# Editing an antibody against a YkgJ family protein

The starting design is an antibody Fv that sits across a helix and neighbouring loops of a YkgJ family cysteine cluster protein from Euryarchaeota. Every structure and binding outcome here comes from computation, and none has been measured.

Target: MYLSPLNLIPWKKIESWACVHCGKCCSSYDIPVTFEEEERLKKYGNVFKKAKIGLYLRKKKGKCVFWRKNRGCTIYAERPKACRSYPFYVRKEGEEDAYFDGFFIYIDAECRGINKGDPNSLLQWIKYAIEIKNS

Starting design: VH: EVQLVQSGAEVKKPGSSVKVSCKASGYTFTKYTIHWVRQAPGQGLEWIGYIFPFRDTIKYAQKFQGRVTLTSDKSTSTAYMELSSLRSEDTAVYYCARNLPFTGAFAVWGQGTTVTVSS VL: DIQMTQSPSSLSASVGDRVTITCRASEHIDYLLSWYQQKPGKVPKLLIYNAFRLHEGVPSRFSGSGSGTDFTLTISSLQPEDVATYYCQHDYRSPYTFGQGTRLEIK

Backbone model:
Amino acid sequence: MYLSPLNLIPWKKIESWACVHCGKCCSSYDIPVTFEEEERLKKYGNVFKKAKIGLYLRKKKGKCVFWRKNRGCTIYAERPKACRSYPFYVRKEGEEDAYFDGFFIYIDAECRGINKGDPNSLLQWIKYAIEIKNS
Amino acid sequence: EVQLVQSGAEVKKPGSSVKVSCKASGYTFTKYTIHWVRQAPGQGLEWIGYIFPFRDTIKYAQKFQGRVTLTSDKSTSTAYMELSSLRSEDTAVYYCARNLPFTGAFAVWGQGTTVTVSS
Amino acid sequence: DIQMTQSPSSLSASVGDRVTITCRASEHIDYLLSWYQQKPGKVPKLLIYNAFRLHEGVPSRFSGSGSGTDFTLTISSLQPEDVATYYCQHDYRSPYTFGQGTRLEIK
């Protein structure tokens, strides 16, 4: 998630997280796409937008081309790295309350999934975000 | 491969306590929440609480607050549920359960422990 | 606490029928809902998670739909082995309450 103001908090400040499929991040941010993701997603047709500094998912009426109001993301399992790691931001330095397994994990405070779901899901998603950053 | 194996059936008198064990295997014990659920004869499923060993956090349903204690032993990968001041209406099958990765859905269940409270 | 109300409490249907069971949450829980099947004398089995995701190994005749407060479990063509009690459960926040159950029988 790039080019937007972020209110980040350390992961230890929240109890749990689960995606609630609200679509806020799909409308609020420009979603960058890697070359591999372009190759994988081009089967869906005209879904990309070229910008000055890279390739992004196209928006339709201000929302991600893959978002549907009654279903959420129609390609959830195939999402770009930026979407799969959201709302987590992985840094190499930070506060003690952000420390996790050699990294410092921050969360977009605007995500509606904060304090939702099973507490274990938070750790699983943090670990997944770290894996995404290292791939 | 992921398994939850519970202790055997218990017959208890009113006013006593029972402690049910749930031995976990096939995964990293501290990284998952263990939930406890009971089912009285002919009745539905009732959530009791959880313990999350990674952060040492515990939550109870309000109905059980003050009578239930959840603990874990990280060295043996075992969770425990202790219910005190037993009454006849505590007669039930008690389950432990673990969530599916990334979700709070209970994909793995222990075999259940029957607790009978009778005079 | 979030209350989960299932409807109907019981039903009978014939083999091959399309069966629907509903679950209503007392407040908006987004997609954080699961469906379980419990056959007589057995432990509960996860069928559907996140309202619409089929758990691995569950027959494709089972499907889930809904979001927010109203959710549906559908069996597209009832089979004899589907005799069971069905439960919904939310995982939106603790306590993670179950619906009261729906008993399904074959006519």

Numbering runs sequentially along each chain, and antibody residues are marked heavy or light. The heavy chain covers the target's Asp118 to Trp125, with heavy Arg55 and Lys59 reaching a second patch between Trp11 and Glu15. The light chain rests on the target's Ala18, Val20 and His21 and hydrogen-bonds to the backbone of Gly117.

## Round 1: Light L32V

Light L32V is predicted to weaken binding sharply. The original leucine rests against the target's Ala18, while the valine variant has no reliable docked structure. A shorter side chain may fail to reach the surface.

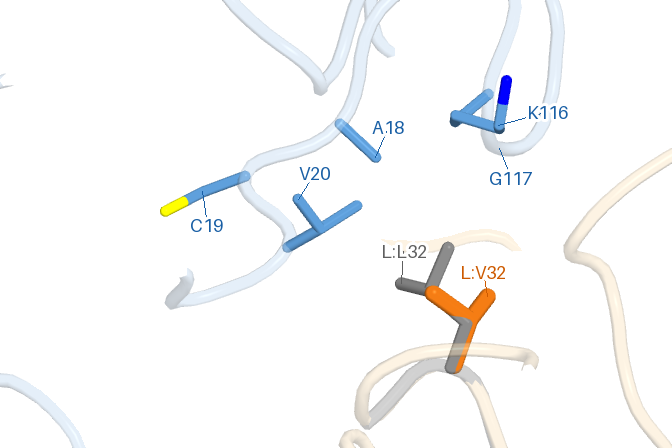
Light L32V, overlaid on the earlier pose near target Ala18 and Val20, with the old side chain gray, the new one orange and the target blue. Each close-up shows one of several predicted models, with close polar atoms joined by dashes; some don't hold up in repeat predictions, and the text doesn't count them.

## Round 2: Light L32I

With light L32I, predicted binding again falls steeply, and the complex cannot be placed with confidence. Isoleucine matches leucine in size but, like valine, branches next to the backbone. That suggests shape matters beside the target's Ala18, so leucine stays.

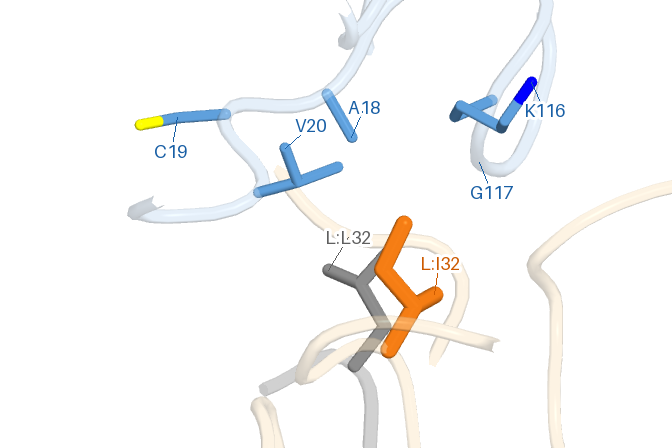
Light L32I beside target Ala18, Cys19 and Val20.

## Round 3: Heavy K31L and F102H

Heavy K31L and F102H together leave predicted binding about the same. Leucine removes a positive charge near the target's Lys127 and touches Leu123, while the backbone hydrogen bond shifts from Asn120 to Gln124. Histidine keeps the ring contact with target Gln124 and Trp125, adding a backbone bond to the latter. Neither edit is kept.

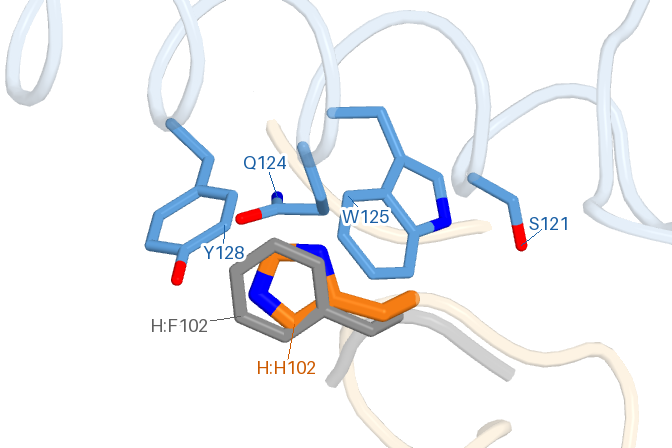
Heavy F102H near target Gln124, Trp125 and Tyr128.

## Round 4: Heavy H35Y

Heavy H35Y is predicted to weaken binding greatly. The histidine hydrogen-bonds to the target's Asp118, and its replacement yields no dependable pose. Tyrosine can also donate a hydrogen bond, but is probably too long for this spot.

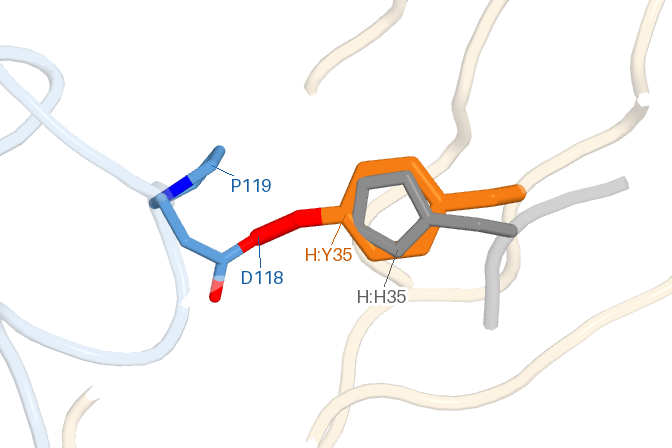
Heavy H35Y beside target Asp118 and Pro119.

## Round 5: Heavy R55T and G104R

Combining heavy R55T and G104R brings a large predicted loss and an uncertain pose. Heavy Arg55 lies against the target's Trp11 and bonds to the backbone of Lys12 and Ile14, a reach threonine lacks. Heavy Gly104 only grazes target Asp118 and Ser121, where arginine could be crowded. Either edit might be responsible.

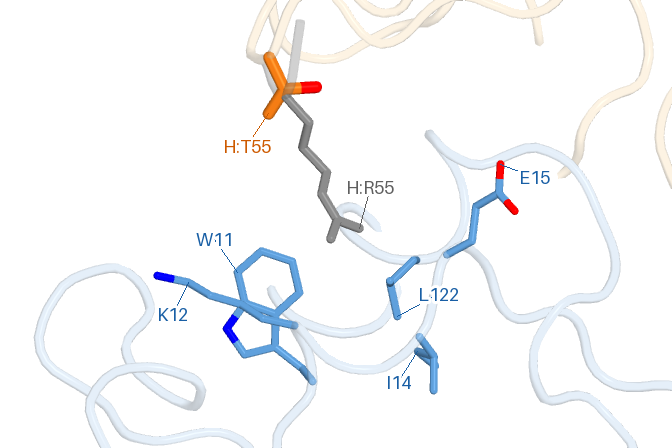
Heavy R55T, overlaid on the earlier pose near target Trp11, Lys12 and Ile14.

## Round 6: Heavy F54R and R55S

Heavy F54R with R55S is predicted to bind far more weakly, with no convincing placement. The pair puts a charge where a ring met the target's hydrophobic Phe100 and Leu123, and again removes heavy Arg55. An arginine one position over apparently cannot compensate.

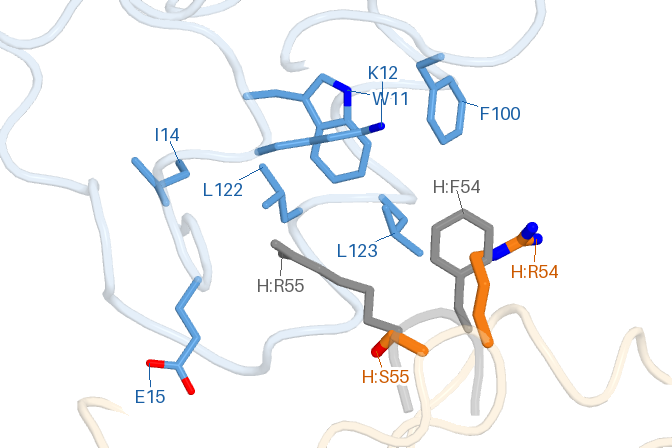
Heavy F54R and R55S, overlaid on the earlier pose near target Trp11, Phe100 and Leu123.

## Round 7: Heavy N99E and light Y92W

After heavy N99E and light Y92W, modelled binding drops heavily and the pose is unresolved. Heavy Asn99 hydrogen-bonds to the target's Asn120, and glutamate would bring a negative charge near Asp118. Light Tyr92 leans on target Lys116, where tryptophan may be too bulky. The two effects cannot be separated.

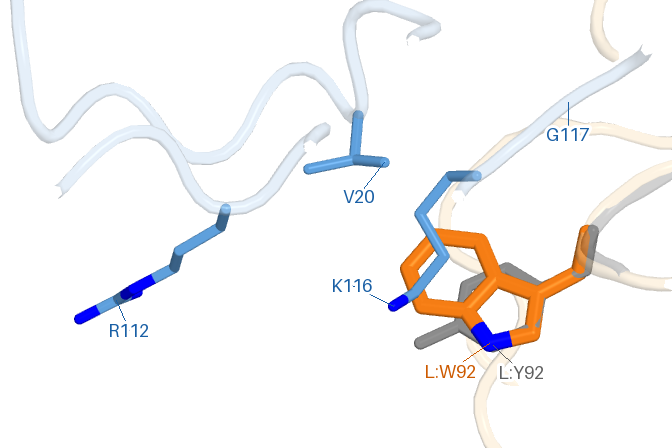
Light Y92W, overlaid on the earlier pose near target Lys116 and Gly117.

## Round 8: Heavy T103N and light Y31F

Heavy T103N and light Y31F are predicted to strengthen binding. Where threonine only brushed the target's Ser121, asparagine makes a backbone hydrogen bond to it. The light-chain ring, without its hydroxyl, keeps target His21 and adds Asn70 and Arg71, while light Leu32 picks up Val20. Both edits may help the surfaces settle together, and both enter the best design so far.

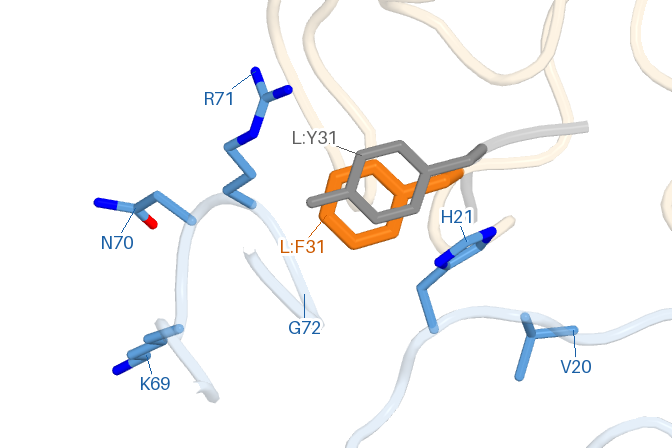
Light Y31F among target His21, Asn70 and Arg71.

## Round 9: Heavy N99D and light D91S

Pairing heavy N99D with light D91S is predicted to weaken binding severely, leaving no trustworthy pose. Heavy Asn99 touches the target's Asp118 and bonds to Asn120, so an acid here plausibly meets repulsion, as in round 7. Light Asp91 holds target Gly117 through its backbone, which serine could in principle do too, though its effect is not isolated.

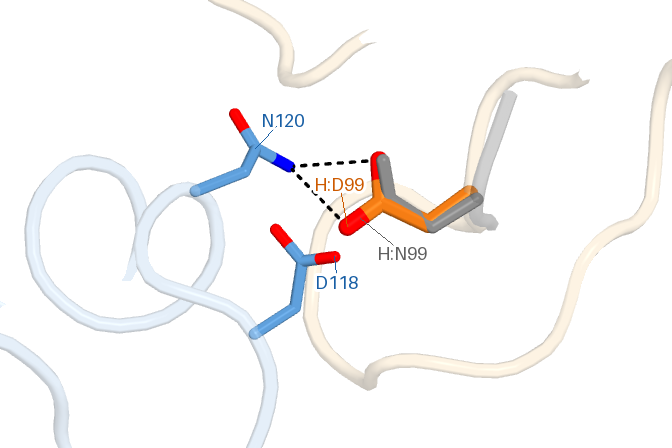
Heavy N99D beside target Asp118 and Asn120.

## Round 10: Heavy Y32N and light D30E

Predicted binding holds steady with heavy Y32N and light D30E. Asparagine trades the tyrosine's packing and hydrogen bond at target Gln124 for a bond to Asn120, and heavy Phe102 loses its backbone bond to Gln124. Glutamate touches target Val20 just as aspartate does. The pair is set aside.

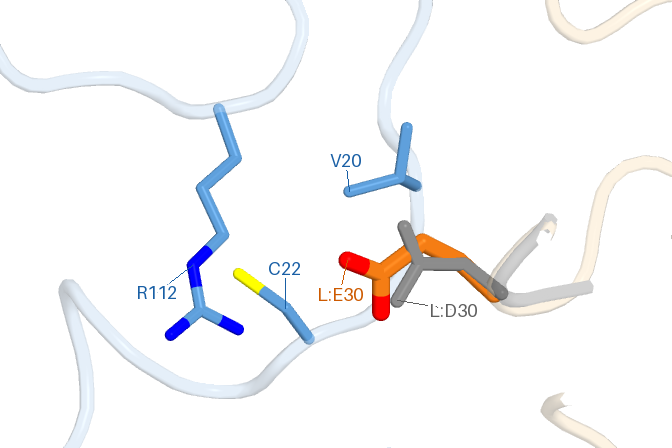
Light D30E near target Val20 and Arg112.

## Round 11: Heavy K31D

Heavy K31D is predicted to strengthen binding. The lysine sat close to the target's Lys127, positive against positive. Aspartate forms a salt bridge there, touches Leu123 and makes a backbone hydrogen bond to Asn120. Turning repulsion into attraction likely helps, and the edit joins the best design so far.

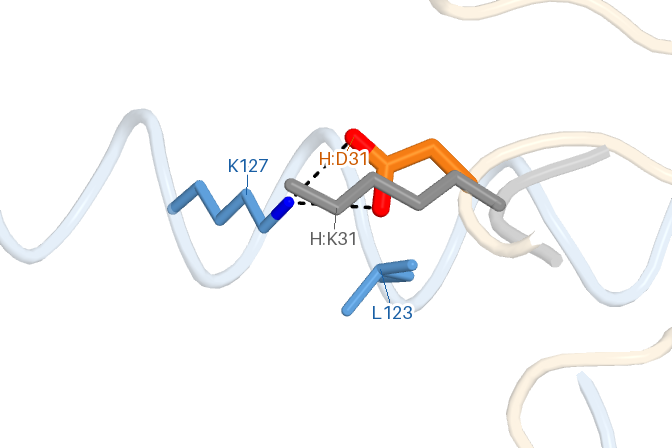
Heavy K31D beside target Leu123 and Lys127.

## Round 12: Heavy Y32K and L100F

Together, heavy Y32K and L100F are predicted to weaken binding. Lysine gives up the tyrosine's hydrogen bond and packing at target Gln124, while phenylalanine, like the leucine before it, hardly reaches the target. Heavy Asp31 gains a backbone bond to Gln124, apparently too little to compensate.

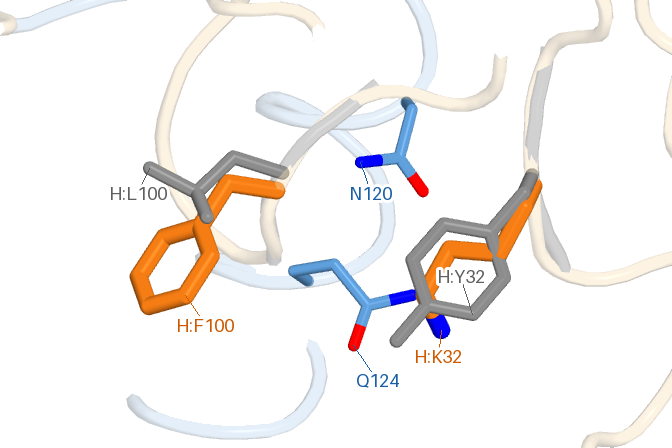
Heavy Y32K and L100F near target Asn120 and Gln124.

## Round 13: Heavy Y32F

Heavy Y32F makes little difference to predicted binding. The ring still lies against the target's Gln124 without the hydrogen bond, and elsewhere light Arg53 gains a bond to the backbone of target Cys73. The hydroxyl seems dispensable, but with no advantage in removing it, tyrosine remains.

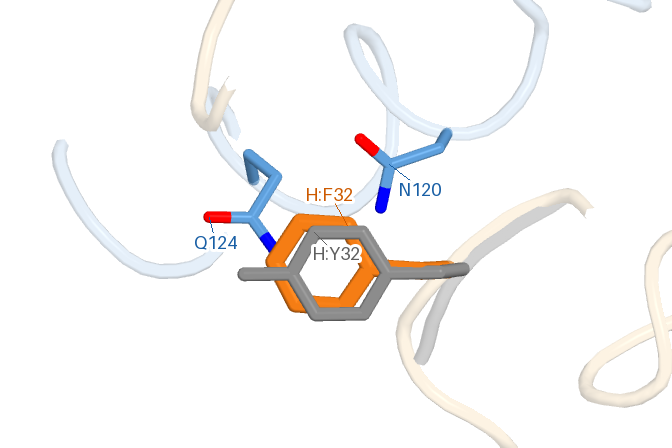
Heavy Y32F beside target Asn120 and Gln124.

## Round 14: Light D30K

Light D30K lowers predicted binding. Both side chains touch the target's Val20, but aspartate also forms a salt bridge with Arg112 in this comparison. That bridge comes and goes between structures, so the cost may also reflect placing lysine near a positive charge.

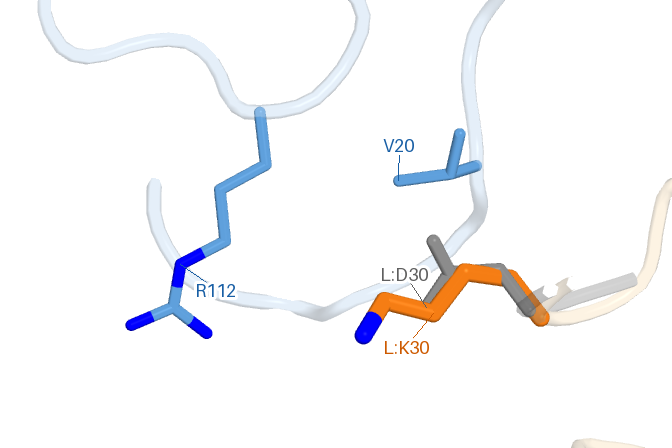
Light D30K near target Val20 and Arg112.

## Round 15: Heavy G104N and light D91F

Heavy G104N and light D91F are predicted to strengthen binding. Asparagine fills space that glycine left open, touching the target's Gly117 and bonding to the backbone of Asp118. Light Phe91 preserves the backbone bond to Gly117 and removes an acid near that loop, although light Tyr92 loses its own bond there.

Heavy Tyr32 and Thr33 also gain contacts with target Asn120, and heavy Thr33 with Pro119, suggesting a snugger fit. Both edits are carried forward, with their separate contributions unknown.

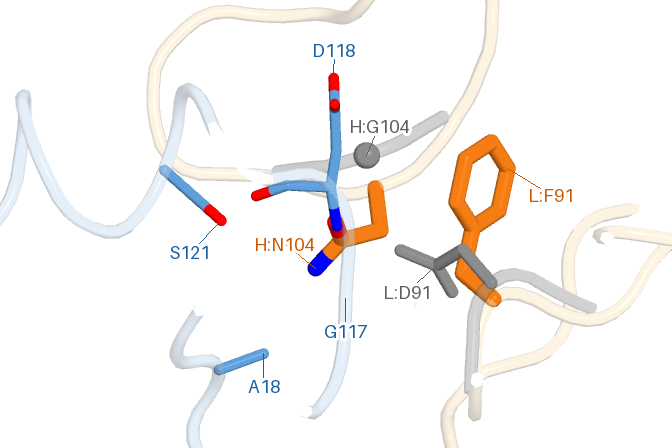
Heavy G104N and light D91F around target Gly117 and Asp118.

## Round 16: Heavy D31F and light D30E

With heavy D31F and light D30E, predicted binding is essentially unchanged. Phenylalanine replaces the salt bridge to target Lys127 with packing, keeps Leu123 and adds a backbone bond to Gln124. Glutamate stays on target Val20 and gains a salt bridge to Arg112. These exchanges may balance out, and neither edit is adopted.

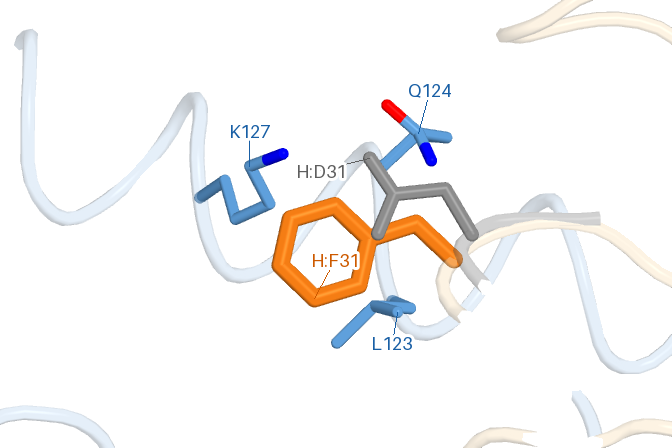
Heavy D31F near target Leu123, Gln124 and Lys127.

## What this target wants

The best design overall comes from round 15 and carries heavy K31D, T103N and G104N with light Y31F and D91F. It has a confidently modelled interface and is predicted to bind far more strongly than the starting design.

Final design: VH: EVQLVQSGAEVKKPGSSVKVSCKASGYTFTDYTIHWVRQAPGQGLEWIGYIFPFRDTIKYAQKFQGRVTLTSDKSTSTAYMELSSLRSEDTAVYYCARNLPFNNAFAVWGQGTTVTVSS VL: DIQMTQSPSSLSASVGDRVTITCRASEHIDFLLSWYQQKPGKVPKLLIYNAFRLHEGVPSRFSGSGSGTDFTLTISSLQPEDVATYYCQHFYRSPYTFGQGTRLEIK

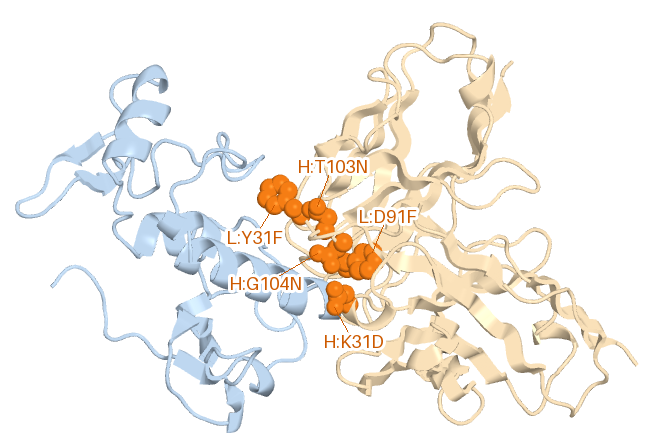
The final complex, with the target pale blue, the antibody pale orange and changed side chains as orange spheres.

The predictions favor neutral hydrogen-bonding side chains around the target's Gly117 to Asn120: heavy Thr33, His35, Asn99 and Asn104. Around this centre, aromatic rings carry the packing, with heavy Tyr50, Phe52, Phe54 and Phe102 covering the helix and light Phe31 meeting target His21, Asn70 and Arg71. Light Phe91 and Tyr96 hold the backbone of target Gly117, and heavy Arg55 supplies the long reach to Trp11.

At the edges, the predictions favor complementary charge: aspartate at heavy 31 opposite target Lys127, and an acid at light 30 near Arg112. Heavy 31 also accepts phenylalanine when paired with light D30E, and heavy 32 takes either tyrosine or phenylalanine.

The clearest things to avoid are valine or isoleucine at light 32, tyrosine at heavy 35, and lysine at heavy 31 or light 30. Acids at heavy 99 and short replacements for heavy Arg55 also look unfavorable, though they were only tried alongside other edits.